How does a binder grip a patch where greasy and acidic side chains sit side by side? This site on a PRC-barrel domain-containing protein from Aerosakkonema funiforme mixes nonpolar surface that is favorable to bury with carboxylates that are costly to strip of water.

Target sequence: MAFLRIDEFYPNYRKKLFGGDDIKGLAVYASGTDREIGIVLDALVDWDGRFQYLVIDTSSWGFAKKVLLPINSCLVDYEERRVYADGINKQKIQYLPDYYSTEQVDEDYEEQVRLIYEMQDANYLLAEQKQTISYHH

Starting nanobody (VHH): EVQLVESGGGLVQAGGSLRLSCAASGSIINVRMMGWYRQAPGKQRVVVASILGDDYALYSNSVKGRFTISRDNAKNTVYLQMNSLKPEDTAVYYCWLLKNPRRKYWGQGTQVTVSS

Folding the sequences together gives this model.
């Protein structure tokens, strides 16, 4: 078992980690587009209590599924009560594996998730070049 | 249960091109994720390119704009067109596909060597 739900590791995590704020319920937006893709339902931590994934309900985006968002692929903004997710769009969500429980999240599952979030599509790169001053060859 | 056989590797000068092929022993029409990894000497295997569904291609930053992944369902084959090759692209290239969330299949690999 590589992961625990945040409540299982820290039953009082809101008091200890967030001063009463909660990561659950934060709206999730696709970075660079200001488009809401879902809501945080849960967080998964490793055995040291480090955040590894957020569990996202994608119903507001039109999918009947929960998916994992790697913490390294997002920025959590508690002041604005938002999570900004990098490397995700509506097309990619349909290829993310469904999340049901922590027992499901093995090395192959994680690799599928990493592949989706970390790799670039042709349309994403072109849109990024139009919106940001960056140089790629 | 599914066998993948890579071909098309070899020695090429920097700036050159190669096309890798990966032939599957069975139908790939319902396979939703396929791709290529590579492993350079002494390094970990890393993802290079993936194709989701029939035509949604994803690439690592290191190969974006130089490599193109495609699939031919009639031939049960996945391709990797590699252009503008660099010495840093030298590696064993492995084809893979995912029949379902828990069954990933790998090929034996094909060597690509890019000389400066």
């Amino acid at each position: 078992m590589a992961f625990l739900r945040i409540d299982e590791f820290y039953p009082n995590y809101r008091k200890k980690l967030f001063g009463g704020d909660d990561i659950k319920g934060l709206a999730v937006y696709a970075s660079g587009t200001d488009r809401e893709i879902g809501i945080v339902l849960d967080a998964l931590v490793d055995w040291d209590g480090r955040f590894q994934y957020l569990v996202i309900d994608t119903s507001s985006w039109g999918f009947a599924k929960k998916v994992l968002l790697p913490i390294n692929s997002c920025l959590v903004d508690y002041e604005e009560r938002r999570v900004y997710a990098d490397g995700i769009n509506k097309q990619k969500i349909q290829y993310l594996p469904d999340y049901y429980s922590t027992e499901q999240v093995d090395e192959d599952y994680e690799e599928q998730v990493r592949l989706i979030y970390e790799m670039q599509d042709a349309n994403y790169l072109l849109a990024e070049q139009k919106q940001t001053i960056s140089y790629h060859h | 249960e599914v066998q993948l056989v890579e071909s098309g590797g070899g020695l090429v000068q920097a700036g050159g091109s190669l096309r890798l092929s990966c032939a599957a022993s069975g139908s790939i029409i319902n396979v939703r994720m396929m791709g290529w990894y590579r492993q350079a000497p002494g390094k970990q295997r890393v993802v290079v390119a993936s194709i989701l569904g029939d035509d949604y291609a994803l690439y690592s930053n290191s190969v974006k704009g130089r490599f193109t992944i495609s699939r031919d369902n009639a031939k049960n084959t996945v391709y990797l067109q590699m252009n503008s090759l660099k010495p840093e692209d030298t590696a064993v290239y492995y084809c893979w596909l995912l029949k379902n969330p828990r069954r990933k299949y790998w090929g034996q690999g094909t060597q690509v060597t890019v000389s400066s």

All structures and binding effects here are model predictions, and experiments might disagree. Numbering is sequential along each chain, with no antibody scheme. Each variant is made from the parent sequence, the best design so far.

## A57Y/Y59G

When A57Y/Y59G is modeled, the complex is greatly destabilized. In the parent's CDR2, A57 only grazes the target, while Y59 makes a backbone hydrogen bond with target Q120. Glycine may loosen that backbone, or tyrosine may crowd it, but no reliable pose emerges to settle the question.

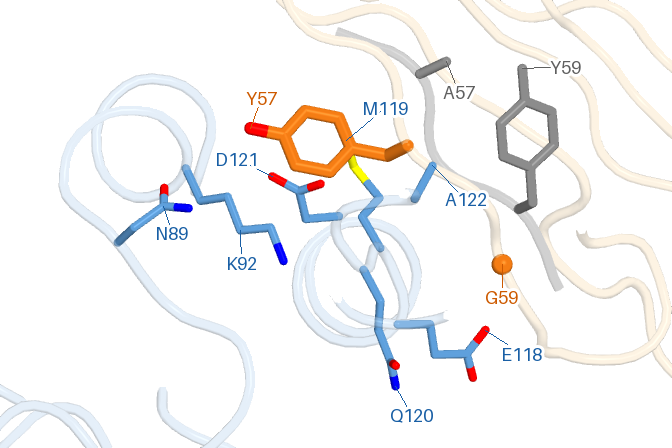
A57Y/Y59G, with old side chains in gray, new ones in orange and target residues, including Q120 and D121, in blue. Each close-up shows one of several predicted models, with close polar atoms joined by dashes; the text goes by what most predictions agree on, which may be fewer bonds.

## R32N/A57L

The next entry, R32N/A57L, shows essentially no predicted change, and the parent stays. Binder position 32 loses its packing against target Y95, while L57 gains a backbone hydrogen bond with target A122. Gains and losses may cancel.

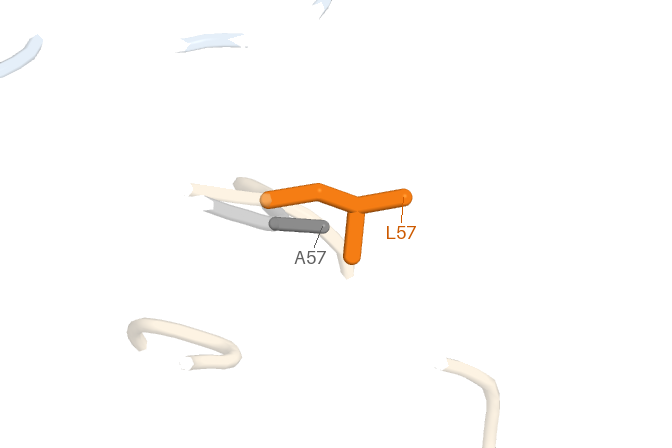
A57L, with no target residue near enough to draw.

## K104S

With the parent sequence as the baseline, K104S raises predicted affinity and is carried forward. This CDR3 position trades a salt bridge with target E111 for a hydrogen bond to target D108. A short, neutral donor may cost less to immobilize and desolvate than lysine.

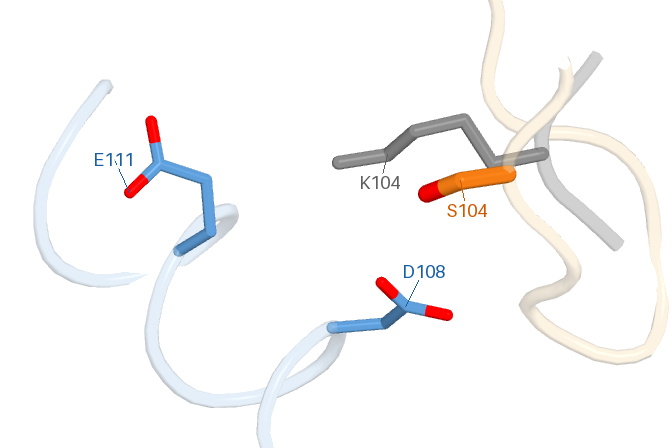
K104S beside target D108 and E111.

## S50V/Y59D

Engineered into the parent, S50V/Y59D tightens predicted binding, and both substitutions are kept. Binder S50 lies against target L115, whereas V50 meets target M119, a natural nonpolar partner. D59 retains the backbone hydrogen bond with target Q120. Either substitution could supply the gain.

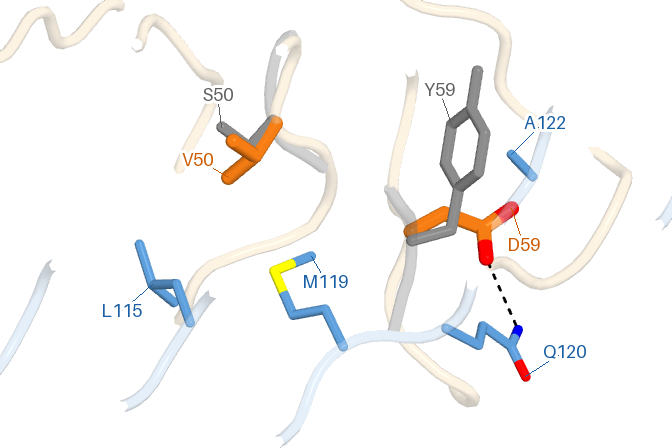
S50V/Y59D with target L115, M119, Q120 and A122.

## M33A/L98H

Modeling M33A/L98H destabilizes the complex. Alanine gives up methionine's contacts with target Q112 and L115, and H98 keeps leucine's contact with target Q112 but not D108. Thinner packing along this helix is a plausible cause.

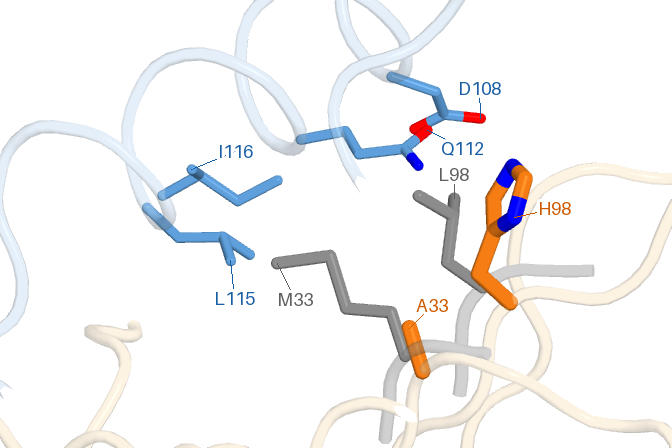
M33A/L98H with target D108, Q112, L115 and I116.

## L52I/S104H

L52I/S104H is a large predicted regression from the parent. I52 adds contact with target I116, while H104 still bonds to target D108 but loses serine's backbone hydrogen bond. Binder Y37 also loses its bond to target E111, so disturbed polar contacts may outweigh the added packing.

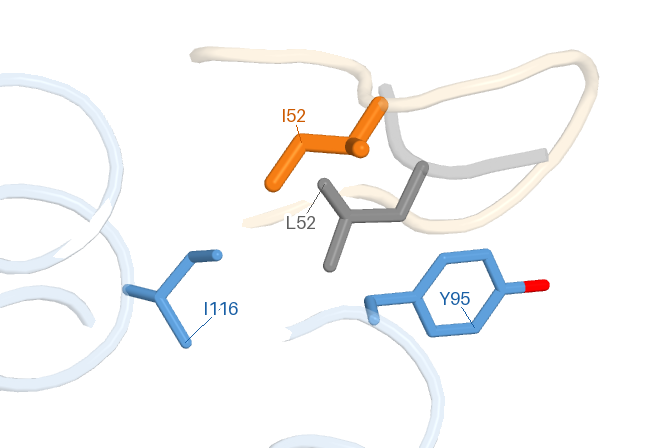
L52I beside target Y95 and I116.

## Y56R

Relative to the parent, Y56R sharply lowers predicted affinity. The tyrosine rests against target Q91, K92, Y95 and D121 and hydrogen-bonds to target N89 and D121. Arginine yields no dependable pose, suggesting that it cannot replace this combination of ring and hydroxyl.

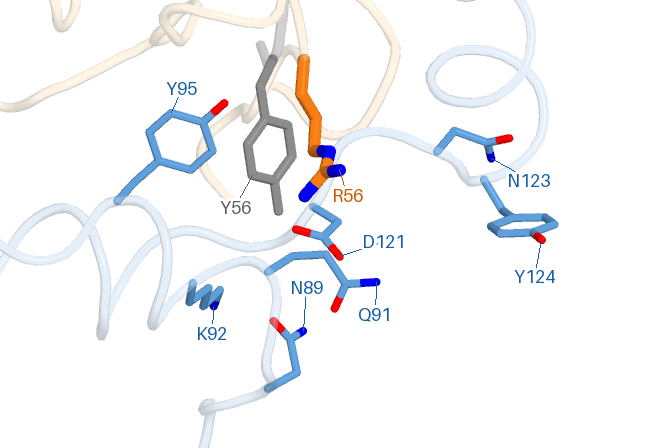
Y56R among target N89, Q91, K92, Y95 and D121.

## S104Y

Built into the parent, S104Y roughly preserves predicted binding and is not adopted. Tyrosine replaces serine's hydrogen bonds to target D108 with packing, and bonds to the backbone of target Q112, while binder Y37 loses its bond to target E111. There seems to be room for a large side chain that makes compensating contacts.

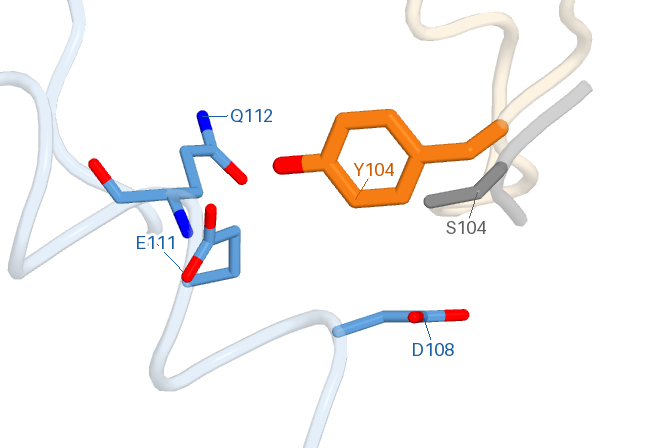
S104Y with target D108, E111 and Q112.

## S104D

When S104D is modeled, the complex is destabilized. A hydrogen-bond partner of target D108 becomes a neighboring negative charge, making repulsion the likely cause. Binder M33 also loses its packing against target Q112 and L115.

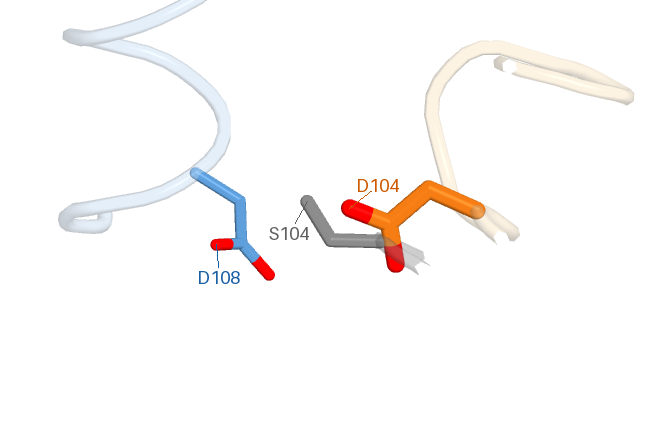
S104D beside target D108.

## Y56R/R102S

The Y56R/R102S entry falls far below the parent in predicted binding. Along with the Y56 side chain, it removes the arginine that forms a salt bridge with target D106 and leans on target Y109. No credible pose results, as with Y56R alone, which could account for the whole loss.

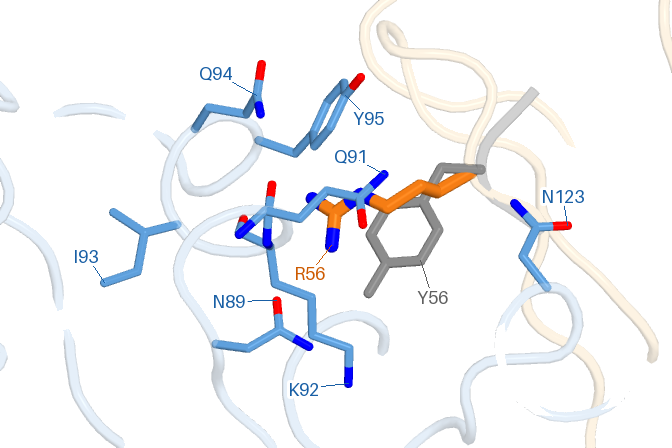
Y56R laid onto the parent's pose, near target N89, Q91, K92 and Y95.

## L52M/L98D

Against the parent baseline, L52M/L98D greatly lowers computed affinity. M52 adds contact with target I116, while D98 swaps leucine's packing against target D108 and Q112 for a hydrogen bond to the latter. A carboxylate probably suits this acidic helix poorly, though the substitutions are not separated.

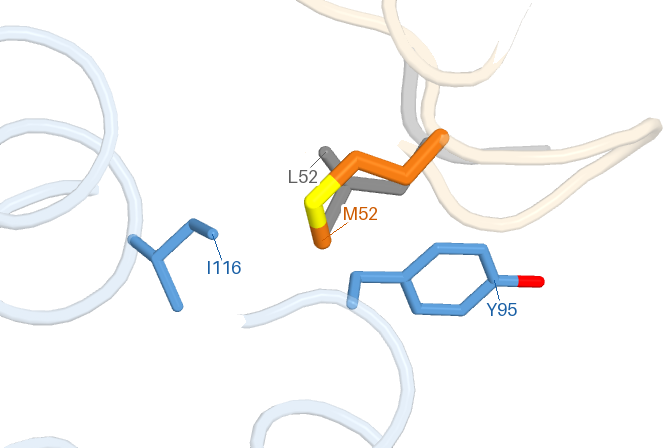
L52M beside target Y95 and I116.

## R32N/R102S

Introduced together, R32N/R102S tightens predicted binding and becomes the parent sequence. N32 only brushes target Y95, and S102 gives up the salt bridge with target D106. Those losses do not explain the improvement, although new hydrogen bonds from binder D59 and G65 to target Y124 may contribute.

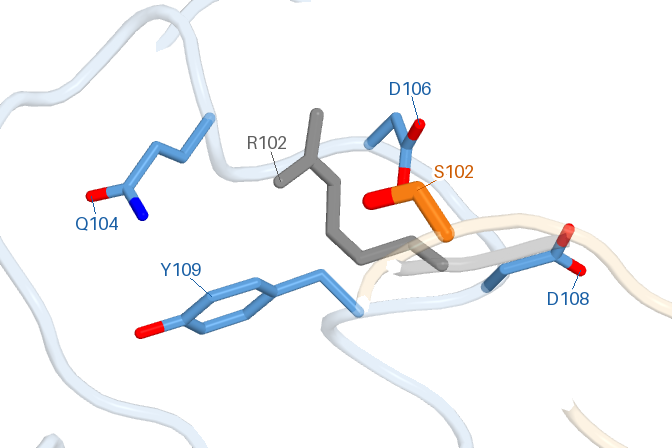
R102S with target Q104, D106, D108 and Y109.

## L52V/S104T

With L52V/S104T, the modeled complex is less stable. V52 still touches target Y95 and I116, and T104 keeps serine's bonds to target D108, so the local contacts offer little explanation. Farther off, some contacts form, while binder L58 loses target K92 and binder D59 loses target Y124.

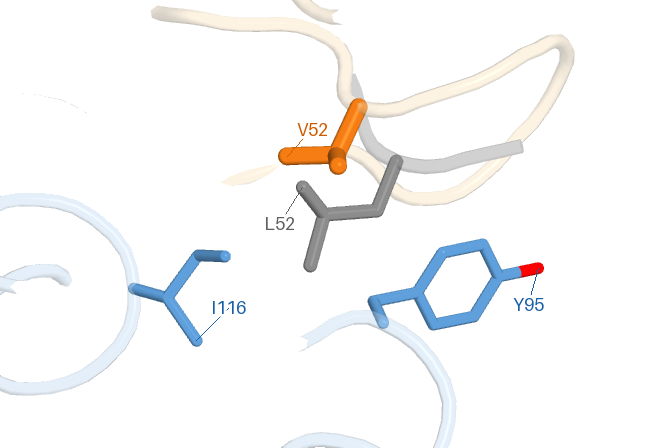
L52V beside target Y95 and I116.

## L58Q

L58Q marks a steep predicted regression from the parent. Leucine nestles against target K92, M119, Q120 and D121, whereas glutamine bonds to the target backbone at E118 and Q120. The pose shifts, and binder V47 and V50 leave target M119. The new hydrogen bonds apparently cannot repay the lost packing.

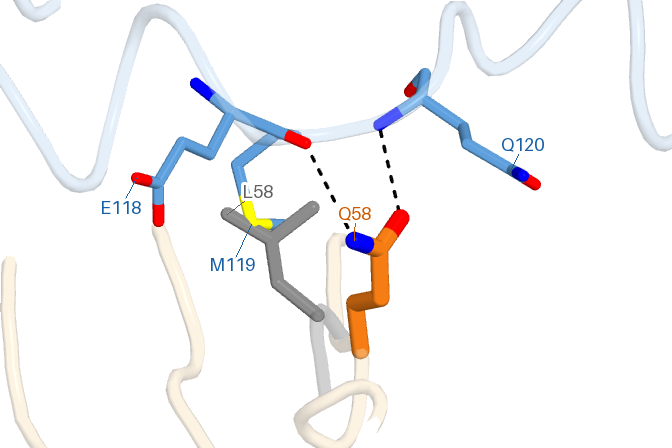
L58Q near target E118, M119 and Q120, with the parent laid onto the new pose.

## Y56H

Compared with the parent, Y56H lowers predicted affinity. Histidine keeps contact with target Q91 and a hydrogen bond to target D121, but loses target N89, K92 and Y95. The smaller ring seems to do only part of tyrosine's job.

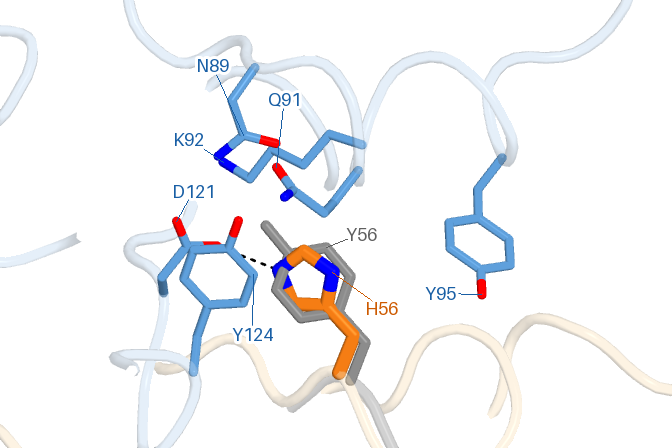
Y56H among target N89, Q91, K92, Y95 and D121.

## A57H/L58W

Engineered into the parent, A57H/L58W greatly loosens predicted binding. The binder shifts: W58 meets target L115, E118 and M119, position 57 moves its backbone bond from target A122 to Q120, and binder D59 loses its own backbone bond there. Tryptophan may be too bulky for leucine's place, though histidine could share the blame.

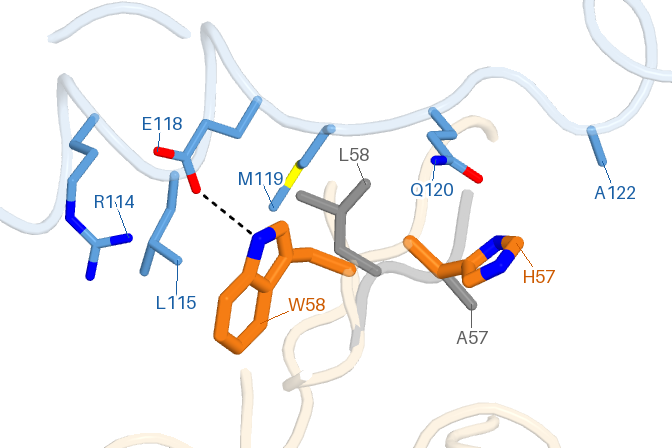
A57H/L58W near target L115, E118, M119 and Q120, with the parent laid onto the new pose.

## A57L/S104L

When A57L/S104L is modeled, the complex is strongly destabilized. L104 keeps the backbone bond to target D108 but has no hydroxyl to offer it. L57 adds packing against target Y124, which loses its bond with binder D59. Either lost hydrogen bond could matter.

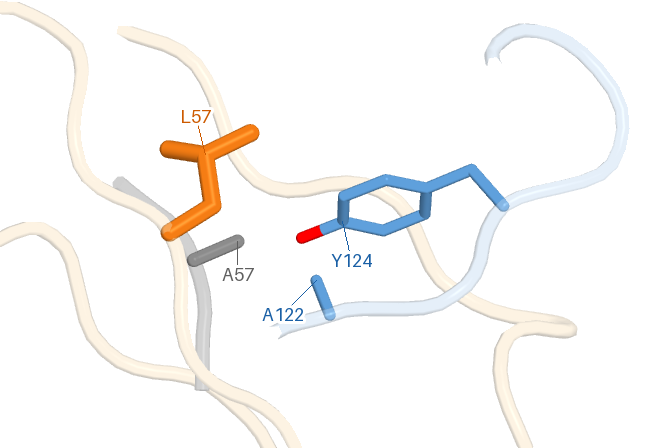
A57L beside target A122 and Y124.

## Y56N/S104K

The Y56N/S104K entry is a major predicted step down from the parent. N56 scarcely reaches target Q91 and Y95, while K104 forms salt bridges with target D108 and E111. Both substitutions may hurt, since earlier single changes favor tyrosine at 56 and serine over lysine at 104.

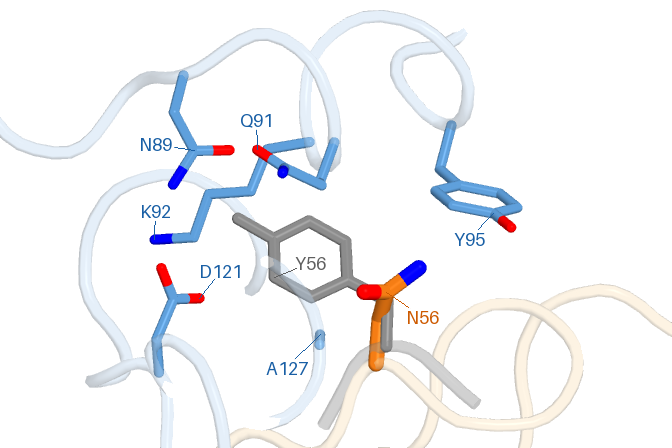
Y56N among target N89, Q91, K92, Y95 and D121.

## What the target asks of a binder

The best design overall is R32N/S50V/Y59D/R102S/K104S, predicted to bind far better than the starting nanobody, with a confidently modeled interface.

Final sequence: EVQLVESGGGLVQAGGSLRLSCAASGSIINVNMMGWYRQAPGKQRVVVAVILGDDYALDSNSVKGRFTISRDNAKNTVYLQMNSLKPEDTAVYYCWLLKNPSRSYWGQGTQVTVSS

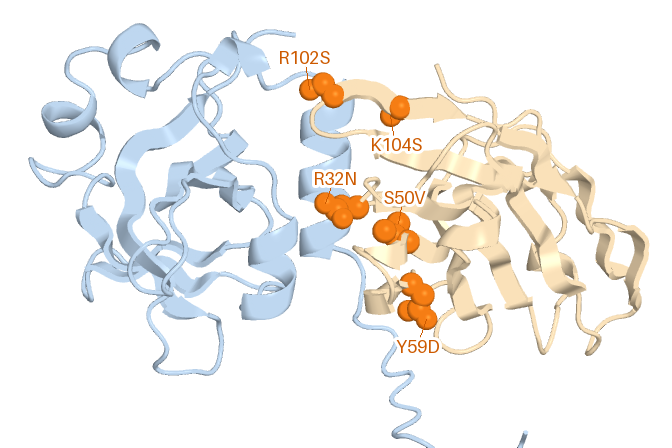
The final complex, with the target in pale blue, the binder in pale orange and side chains that differ from the start as orange spheres.

The predictions favor an interface centered on CDR2. Binder position 56 wants tyrosine's ring and hydroxyl, and 58 wants leucine's nonpolar shape. Beside them, A57 and D59 pair with the target backbone at A122 and Q120. Binder M33, V47, V50, L52 and W96 cover the target's Y95, L115, I116 and M119, although no variant isolates their contributions.

At the acidic edge, the predictions favor keeping leucine at binder position 98 and placing serine at 104 to bond with target D108, with tyrosine doing about as well there. The original salt bridges from binder positions 102 and 104 appear dispensable. The changes to avoid are arginine or smaller side chains at 56, glutamine and probably tryptophan at 58, and a negative charge next to target D108.